# Mutating a nanobody against indole-3-glycerol phosphate synthase

The target is bacterial indole-3-glycerol phosphate synthase: MSVLDDIVDGVRIDLAERESELGLADLRAALADVDAPRDPMPHFRAAGSSVIAEVKRRSPSKGDLAEIPDPTVLARQYADGGAAAISVLTEQRRFGGSLADLRAVRAAVGTPLLRKDFIVTSYQLVEARAAGADLALLIVAALDDDLLRRLYDEARELGLTVLVEVHDEPETERAIELGAELIGVNARNLKTLAVDHDTFGRLAPLVPDDRVLVAESGISGPADVQRFVDQGARAVLVGEALVKDGDARRAVEQMTGLETNEGSTA

The starting nanobody, numbered sequentially rather than by an antibody scheme: EVQLVESGGGQVETGGSLRLSCQASGSTSDLEVQAWFRQRPGKEREFVATIDLFIGATTYGSSVKGRFTISRDNAKSTVYLQMNSLKPEDTAVYYCYADDDSYGSWGQGTQVTVSS

The two are predicted to dock like this:
């Protein structure tokens, strides 16, 4: 049993409760009142690095959170800094997130929103749309090939951009075969939970040039962004490093617009 | 920046026990993971145990599972490795690891020697 399996088990319990309160057919009907998703891909394909700026509530080193900050304050700072997308954690048990946070951020900013969660059912995709998300996350390690294909196709039918997350060579091949346009390489090892800064450089060469690569995890500041950009990243997904120095707007600005350096040395 | 200091290493006979400690200091409020790795003589550094600081979930390397236990004291920013039923092949330098999803920090290591 991996940490990922434990997380997904908890997600399924919480999901079953929401399904009992509002069925899929009613949730789909609610989409009639929801704006079409915003398309983030032109931003990711433009010259210079893009930032997917993450909002999360929980600080794990202090134990349970004593205070739940207003996610809209941080989201506005990210938007003002030029974030190409804002990632909103909605998983409750580990991250203390919620769909209410996603809805609040949607109301506060026009920036494309990623529902950052562990999606394993169609219901969760419709939930994301209904809450105003423009992107959804699919984690290859959590999904067999049949389910990955089905959820990917359903997300696209709903108009969502899909961030397809991979951790190793087999998962990368699965994302390529899927035809994923936006592929996230996560530096965190799923067995040890350690961050491995070599993962992106190892996996990026496997990916065709017509796909957009996102570096997830392993980013402390602009120097790391530059390194990933030099290896082929068009975007970075960043959380804690953006808030560490108390000026999230500036942190996003410093990580945006970085271009490949020819001739740079290690 | 996080600094890690291991302690508790030493010499012990086969079948014995040791408890390692790793105290984290500096910018510890954002830590997401703490772990133990080891490097046996002539071998690559290998995974021993990890603890997820969000929910306390733990994972172990196959060679130590059932004999070693990782735990954490959140108030002290300290992680422990309880090593029971020690074997000569557990002889290694044990390294503490911690990260905040951005970069990992490593301790200097502490020697554990298990004699026959």
């Amino acid at each position: 049993m991996s940490v990922l399996d434990d997380i997904v088990d908890g997600v399924r319990i919480d999901l079953a409760e929401r399904e009992s309160e509002l069925g899929l057919a009613d949730l789909r009907a609610a989409l009639a009142d929801v704006d079409a998703p915003r398309d983030p891909m032109p931003h990711f394909r433009a010259a210079g690095s893009s930032v997917i700026a993450e909002v999360k509530r929980r600080s794990p080193s202090k134990g349970d959170l004593a205070e739940i900050p207003d996610p809209t304050v941080l989201a506005r700072q990210y938007a003002d800094g030029g974030a190409a997308a804002i990632s909103v954690l909605t998983e409750q048990r580990r991250f203390g997130g919620s769909l209410a946070d996603l809805r609040a951020v949607r109301a506060a900013v026009g920036t494309p929103l990623l529902r950052k969660d562990f999606i394993v059912t169609s219901y969760q995709l419709v939930e994301a749309r209904a809450a105003g998300a423009d992107l959804a996350l699919l984690i290859v390690a959590a999904l067999d090939d049949d389910l990955l294909r089905r959820l990917y196709d359903e997300a696209r039918e709903l108009g969502l951009t899909v961030l397809v997350e991979v951790h190793d060579e087999p998962e990368t091949e699965r994302a390529i075969e899927l035809g994923a346009e936006l592929i996230g390489v996560n530096a965190r090892n799923l067995k040890t939970l350690a961050v491995d800064h070599d993962t992106f450089g190892r996996l990026a060469p496997l990916v065709p040039d017509d796909r957009v690569l996102v570096a997830e995890s392993g980013i402390s500041g602009p120097a790391d962004v530059q390194r990933f950009v030099d290896q082929g990243a068009r975007a970075v997904l960043v959380g804690e490093a953006l808030v560490k120095d108390g000026d999230a707007r500036r942190a996003v600005e410093q990580m945006t617009g970085l271009e490949t350096n020819e001739g740079s040395t290690a | 920046e996080v600094q890690l200091v291991e302690s508790g290493g030493g010499q012990v006979e086969t079948g014995g026990s040791l408890r390692l400690s790793c105290q984290a200091s500096g910018s510890t409020s954002d830590l997401e993971v703490q772990a133990w790795f080891r490097q046996r003589p002539g071998k690559e550094r290998e995974f021993v145990a990890t603890i997820d600081l969000f929910i306390g979930a733990t994972t172990y390397g196959s060679s130590v599972k059932g004999r070693f236990t990782i735990s954490r004291d959140n108030a002290k920013s300290t992680v422990y490795l309880q090593m029971n039923s020690l074997k000569p092949e557990d002889t290694a330098v044990y390294y503490c690891y911690a990260d905040d999803d951005s970069y990992g920090s490593w301790g200097q290591g502490t020697q554990v020697t298990v004699s026959s």

All structures and binding effects described here are computed, and none has been measured.

## p.Val33Ala and p.Asp101Glu

In the binder, CDR1's Val33 rests against target Leu193, while CDR3's Asp101 forms a salt bridge with Arg188 and hydrogen bonds with Ser217 and Gly218. What happens if the first shrinks and the second lengthens?

Predicted affinity falls, so the starting design remains the current lead. Ala33 still reaches Leu193, while Glu101 trades Arg188 for target Lys56 and approaches the negatively charged Glu54. Reduced hydrophobic contact or charge repulsion could be responsible.

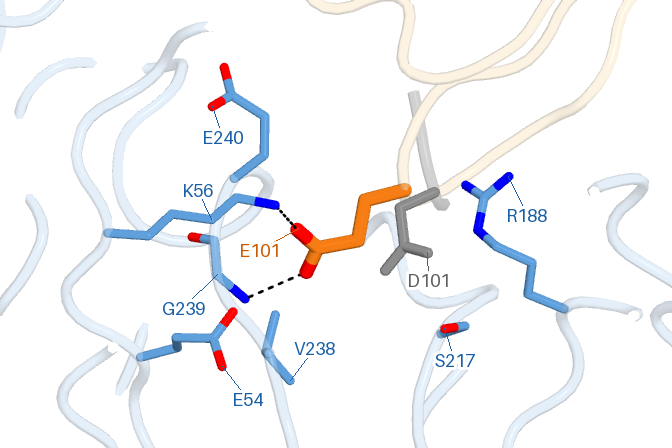
Position 101 in p.Asp101Glu, with the old side chain gray, the new one orange and target residues, including Glu54, Lys56 and Arg188, blue. Only one of the repeated predictions is pictured each time, with dashes for its possible hydrogen bonds; a bond that most other predictions lack is treated as absent in the text.

## p.Asp99Asn

Binder Asp99, in CDR3, pairs with target Arg188 and touches Val195. Does it need its charge?

Predicted affinity rises, and this variant becomes the current lead. Asn99 hydrogen-bonds to Arg188 and also to the backbone of Leu193. Unlike a carboxylate, an amide can donate a hydrogen bond, which probably suits this target loop.

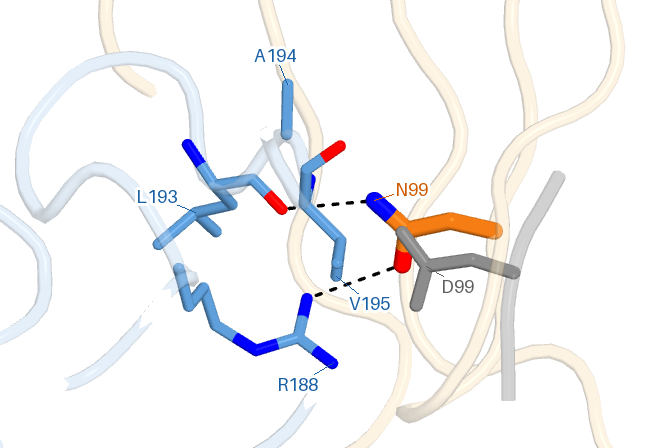
The p.Asp99Asn site with target Arg188, Leu193 and Val195.

## p.Glu32Gln

CDR1's Glu32 forms salt bridges with target Lys56 and Arg188. How does an amide fare here?

Predicted affinity falls. Gln32 hydrogen-bonds to Arg188 and Glu240, but both salt bridges are gone. A position between two positive side chains seems to need a full negative charge.

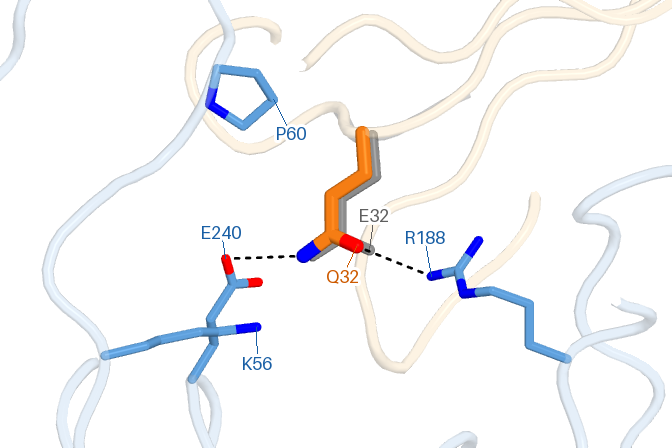
The p.Glu32Gln site with target Lys56, Arg188 and Glu240.

## p.Asp52Glu

In CDR2, Asp52 pairs with target Arg94 and touches Val3. Does one extra methylene matter?

The step brings a large fall in predicted affinity. Glu52 keeps the salt bridge and leans on Arg94 and Leu193, but binder residues 28 and 29 lose their hydrogen bonds to target Ser61. The longer acid may shift the nanobody's seating.

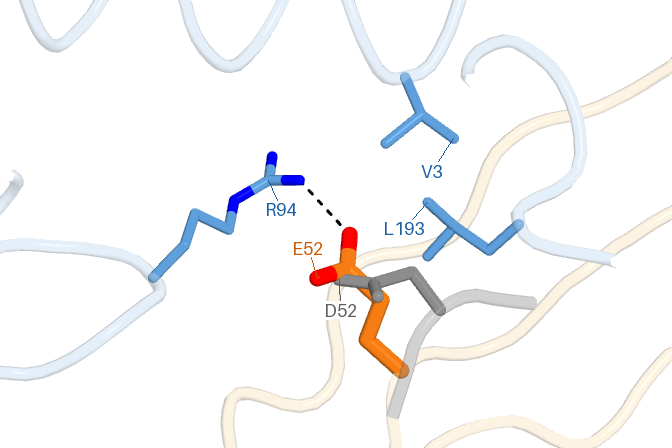
The p.Asp52Glu site with target Val3, Arg94 and Leu193.

## p.Thr28Tyr

Thr28 of CDR1 hydrogen-bonds through its backbone to target Ser61. What would an aromatic ring do there?

Predicted affinity is essentially unchanged, and the current lead stays. Tyr28 makes no lasting contact, and the Ser61 bonds from binder residues 28 and 29 disappear. Those bonds apparently contribute little, so their loss is unlikely to explain the previous step by itself.

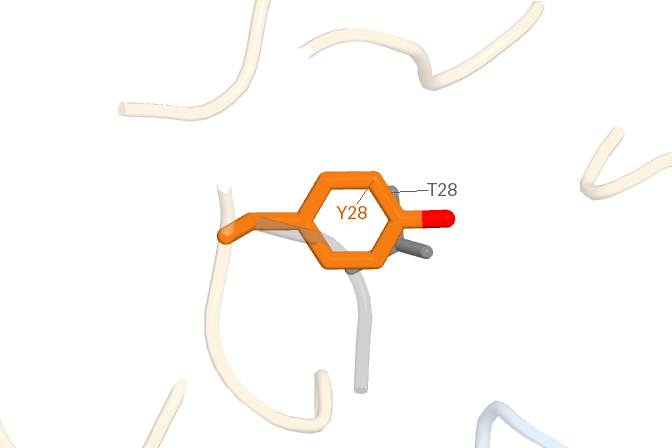
The p.Thr28Tyr site, with the old binder laid onto the new pose and no target residue close enough to draw.

## p.Ser29Phe and p.Gly104Asp

CDR1's Ser29 makes backbone hydrogen bonds to target Ser59 and Ser61 and touches Lys62, while CDR3's Gly104 has no consistent partner. What comes of enlarging both?

Predicted affinity rises, making this the current lead. Phe29 lies against target Arg58 and keeps the Ser59 bond, while Asp104 hydrogen-bonds to His197. A ring against arginine and an acid beside histidine are both plausible gains, but their contributions cannot be separated.

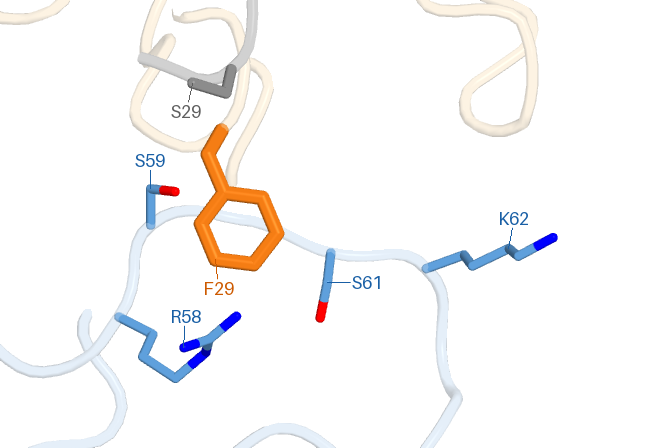
Position 29 in p.Ser29Phe, with target Arg58, Ser59, Ser61 and Lys62.

## p.Asp52Tyr and p.Tyr103His

Binder Asp52 holds target Arg94, and CDR3's Tyr103 touches and hydrogen-bonds to Ser220 and Lys244. Can tyrosine and histidine take over these roles?

Predicted affinity falls steeply, and the nanobody can no longer be placed reliably. New contacts are therefore unknown, though a bulky, neutral residue at 52 necessarily gives up the salt bridge.

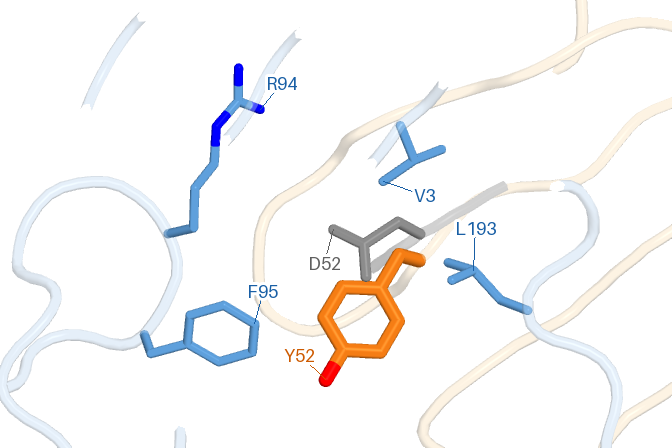
Position 52 in p.Asp52Tyr, with target Val3, Arg94, Phe95 and Leu193.

## p.Asp101Glu

In the current lead, Asp101 still engages target Arg188, Ser217 and Gly218. What does lengthening it do when Val33 is left alone?

Predicted affinity holds about level, and the mutation is not kept. Glu101 pairs with target Lys56 and bonds to the backbone of Gly239 and Glu240, but sits near the acids Glu54 and Glu240. Gains and penalties may cancel. This points toward p.Val33Ala as the cost in the first step, although the background has since changed.

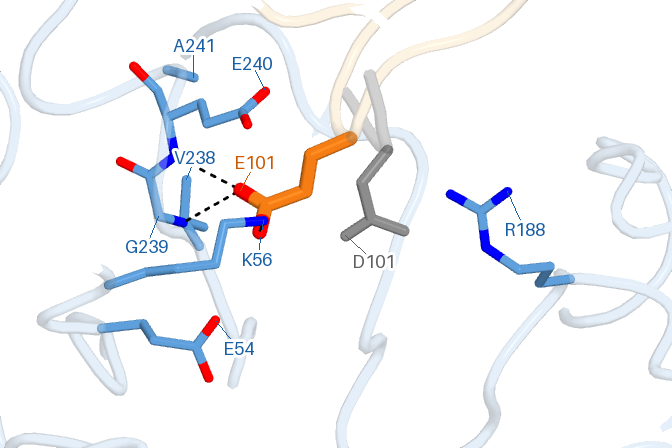
The p.Asp101Glu site with target Glu54, Lys56, Arg188, Gly239 and Glu240.

## p.Asp52Tyr and p.Thr59Asp

Along CDR2, Asp52 pairs with target Arg94 and Thr59 touches Lys191. What if tyrosine replaces the acid at 52 while a new acid appears at 59?

Again predicted affinity falls sharply, with no dependable binding geometry. Tyr52 is common to both pairs that behave this way, making it the likelier cause, though it is never tested alone.

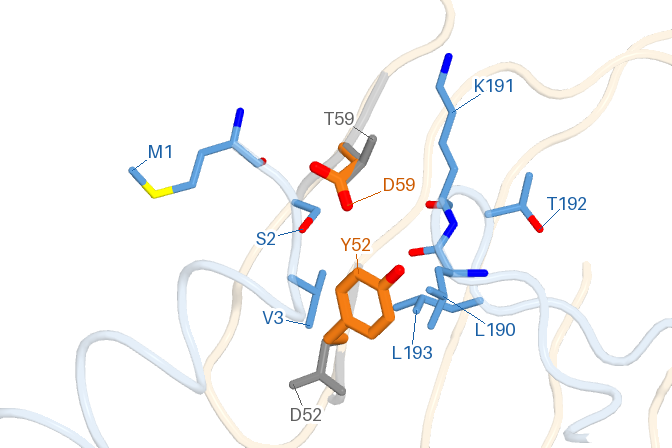
The p.Asp52Tyr and p.Thr59Asp variant laid onto the earlier design's pose, with target Val3, Lys191, Thr192 and Leu193.

## p.Ser102Asn

CDR3's Ser102 hydrogen-bonds to the backbone of target Ile219 and Ala241 and touches Ser220. Will a larger polar group serve?

Predicted affinity falls. Asn102 touches Ile219 but makes neither hydrogen bond, and neighboring Asp101 loses its bonds to target Arg188 and Ser217. Serine's small hydroxyl probably fits this stretch of backbone more closely than an amide can.

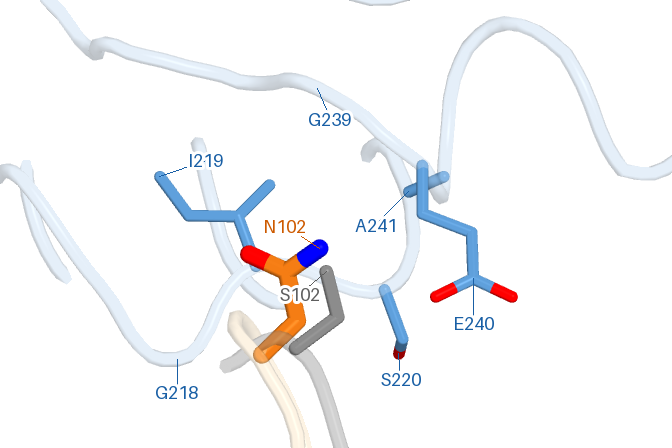
The p.Ser102Asn site with target Ile219, Ser220 and Ala241.

## p.Ala35Asn and p.Ser102Phe

Ala35 of CDR1 only grazes target Thr192, while Ser102 bonds to Ile219 and Ala241. How do an amide at 35 and a ring at 102 compare?

The fall in predicted affinity is large. Asn35 gains a hydrogen bond to the Thr192 backbone, and Phe102 spreads across target residues 218–220, Glu240 and Ala241. That broad contact may not repay the loss of serine's hydrogen bonds, though Asn35 could also be costly.

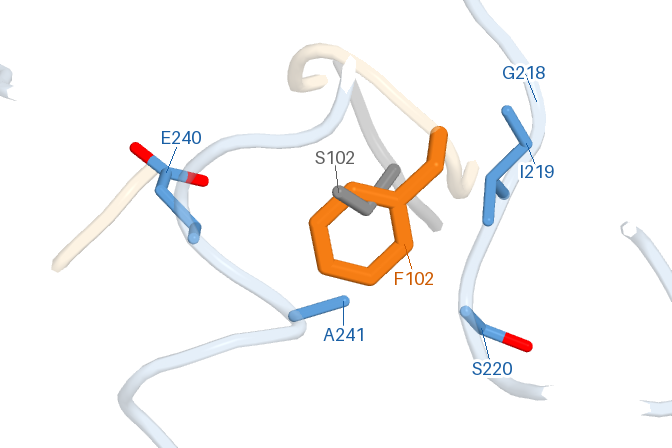
Position 102 in p.Ser102Phe, with target Gly218, Ile219, Ser220, Glu240 and Ala241.

## p.Thr50Tyr and p.Ile55Glu

In CDR2, Thr50 bonds to the backbone of target Thr192 and nestles against Leu193, while Ile55 lies along Arg94. What do a ring and an acid bring?

Predicted affinity falls heavily, and the modelled complex is too uncertain to yield contacts. Tyrosine may crowd the target loop, or glutamate may be a poor substitute for isoleucine's nonpolar surface.

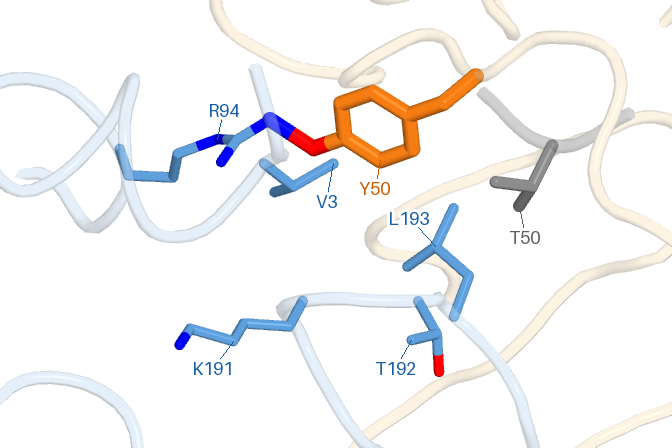
Position 50 in p.Thr50Tyr, with target Lys191, Thr192 and Leu193.

## p.Val33Leu and p.Ala35His

Binder Val33 meets target Leu193, and Ala35 skims Thr192. Is there room for more bulk at both?

A large fall in predicted affinity follows, again without a trustworthy placement. Crowding against the target loop is plausible, but neither mutation can be singled out.

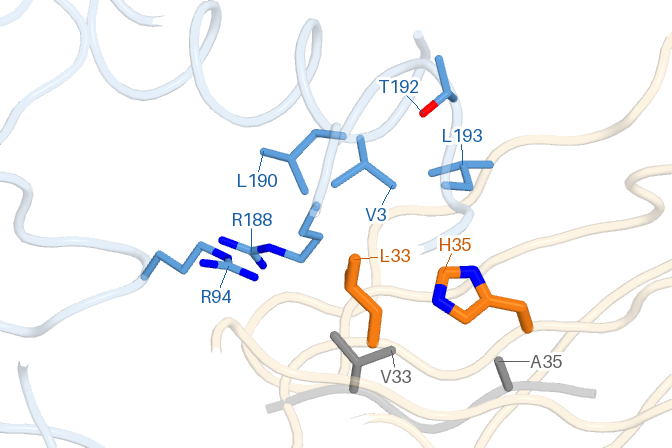
The p.Val33Leu and p.Ala35His sites with target Arg188, Thr192 and Leu193.

## p.Asp30Ser

CDR1's Asp30 sits against target Glu240, acid beside acid. What does a small neutral residue change?

Predicted affinity rises, and the variant becomes the current lead. Ser30 keeps the contact, presumably without the repulsion. Elsewhere in the binder, Glu32 gains a salt bridge to target Arg94, and Asp101 now pairs with Lys56 instead of Arg188.

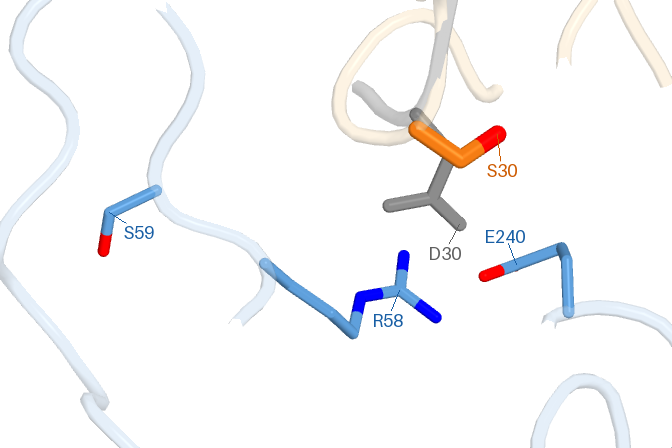
The p.Asp30Ser site with target Arg58, Ser59 and Glu240.

## p.Tyr97Phe

Tyr97 of CDR3 rests on target Ala194 and hydrogen-bonds to the Val195 backbone. How much does its hydroxyl count?

Predicted affinity falls by a wide margin. Phe97 retains the Ala194 contact but cannot make the bond. The hydroxyl appears to be an important anchor, perhaps because it satisfies a backbone group that the interface shields from water.

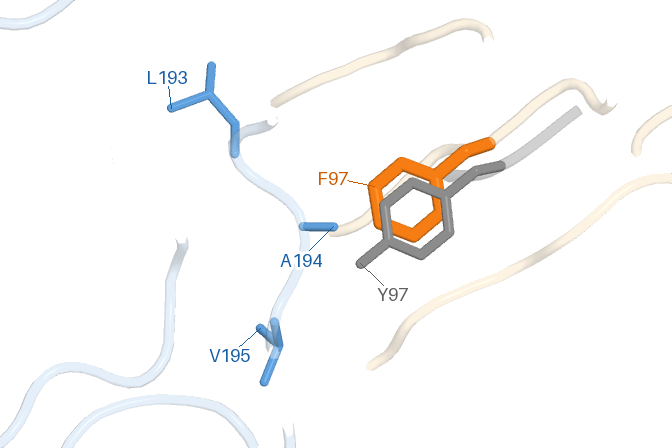
The p.Tyr97Phe site with target Leu193, Ala194 and Val195.

## p.Asp100Arg and p.Ser102Asp

CDR3's Asp100 bonds through its backbone to target Arg188 and lies near the like-charged Glu240, while Ser102 bonds to Ile219 and Ala241. What follows from making 100 positive and 102 negative?

Predicted affinity falls markedly. Arg100 only brushes Glu240, forming no salt bridge. Asp102 bonds to the backbone of Gly218 and Ile219 but loses Ala241, and binder Asp101 loses Lys56. The CDR3 network seems disturbed, possibly by both mutations.

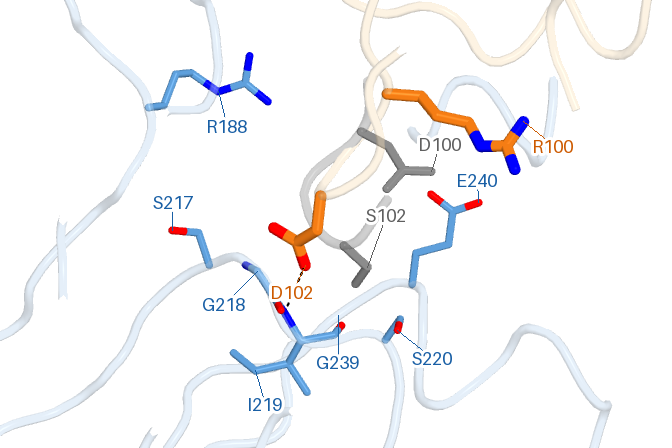
The p.Asp100Arg and p.Ser102Asp sites with target Arg188, Gly218, Ile219 and Glu240.

## p.Asp52Gly

Binder Asp52 now touches the target only through its salt bridge to Arg94. Can the side chain go altogether?

The result is a large fall in predicted affinity. Gly52 has no stable partner, and binder Glu32 also loses Arg94. Together with the glutamate and tyrosine variants, this suggests that both charge and length matter here.

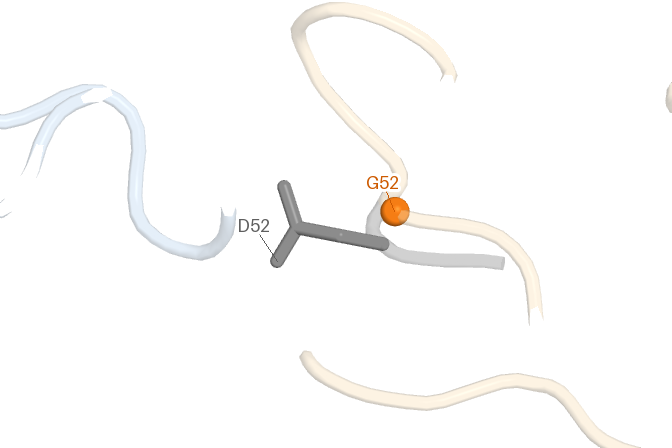
The p.Asp52Gly site, with the old binder laid onto the new pose and no target residue close enough to draw.

## The resulting design

The best design carries p.Ser29Phe, p.Asp30Ser, p.Asp99Asn and p.Gly104Asp. Its predicted affinity is far above that of the start, and its interface is modelled with confidence.

Its sequence is: EVQLVESGGGQVETGGSLRLSCQASGSTFSLEVQAWFRQRPGKEREFVATIDLFIGATTYGSSVKGRFTISRDNAKSTVYLQMNSLKPEDTAVYYCYANDDSYDSWGQGTQVTVSS

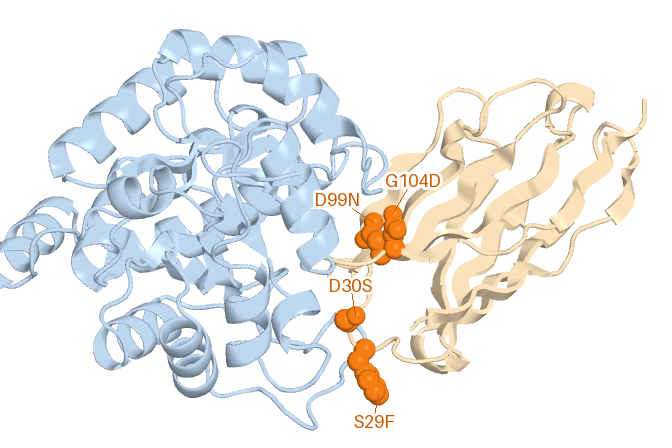
The whole final complex, with the target pale blue, the binder pale orange and side chains that differ from the start as orange spheres.

## What this target wants from a binder

The predictions favor acids facing the target's basic Lys56, Arg94 and Arg188: glutamate at binder position 32 and specifically aspartate at 52. Position 101 accepts either acid. Beside target Glu240, they favor neutral serine over aspartate at 30.

They also favor well-fitted hydrogen bonds to the target's backbone, from binder Tyr97 to Val195, Asn99 to Leu193, and Ser102 to Ile219 and Ala241. Phe29 near target Arg58 and Asp104 near His197 are supported as a pair, while position 28 appears tolerant.

The changes to avoid are removing the charge at 32, altering Asp52, dropping the hydroxyl at 97 and enlarging Ser102. Binder Val33, Ala35 and Thr50, which face target Thr192 and Leu193, also look best left alone, although that evidence comes only from paired mutations.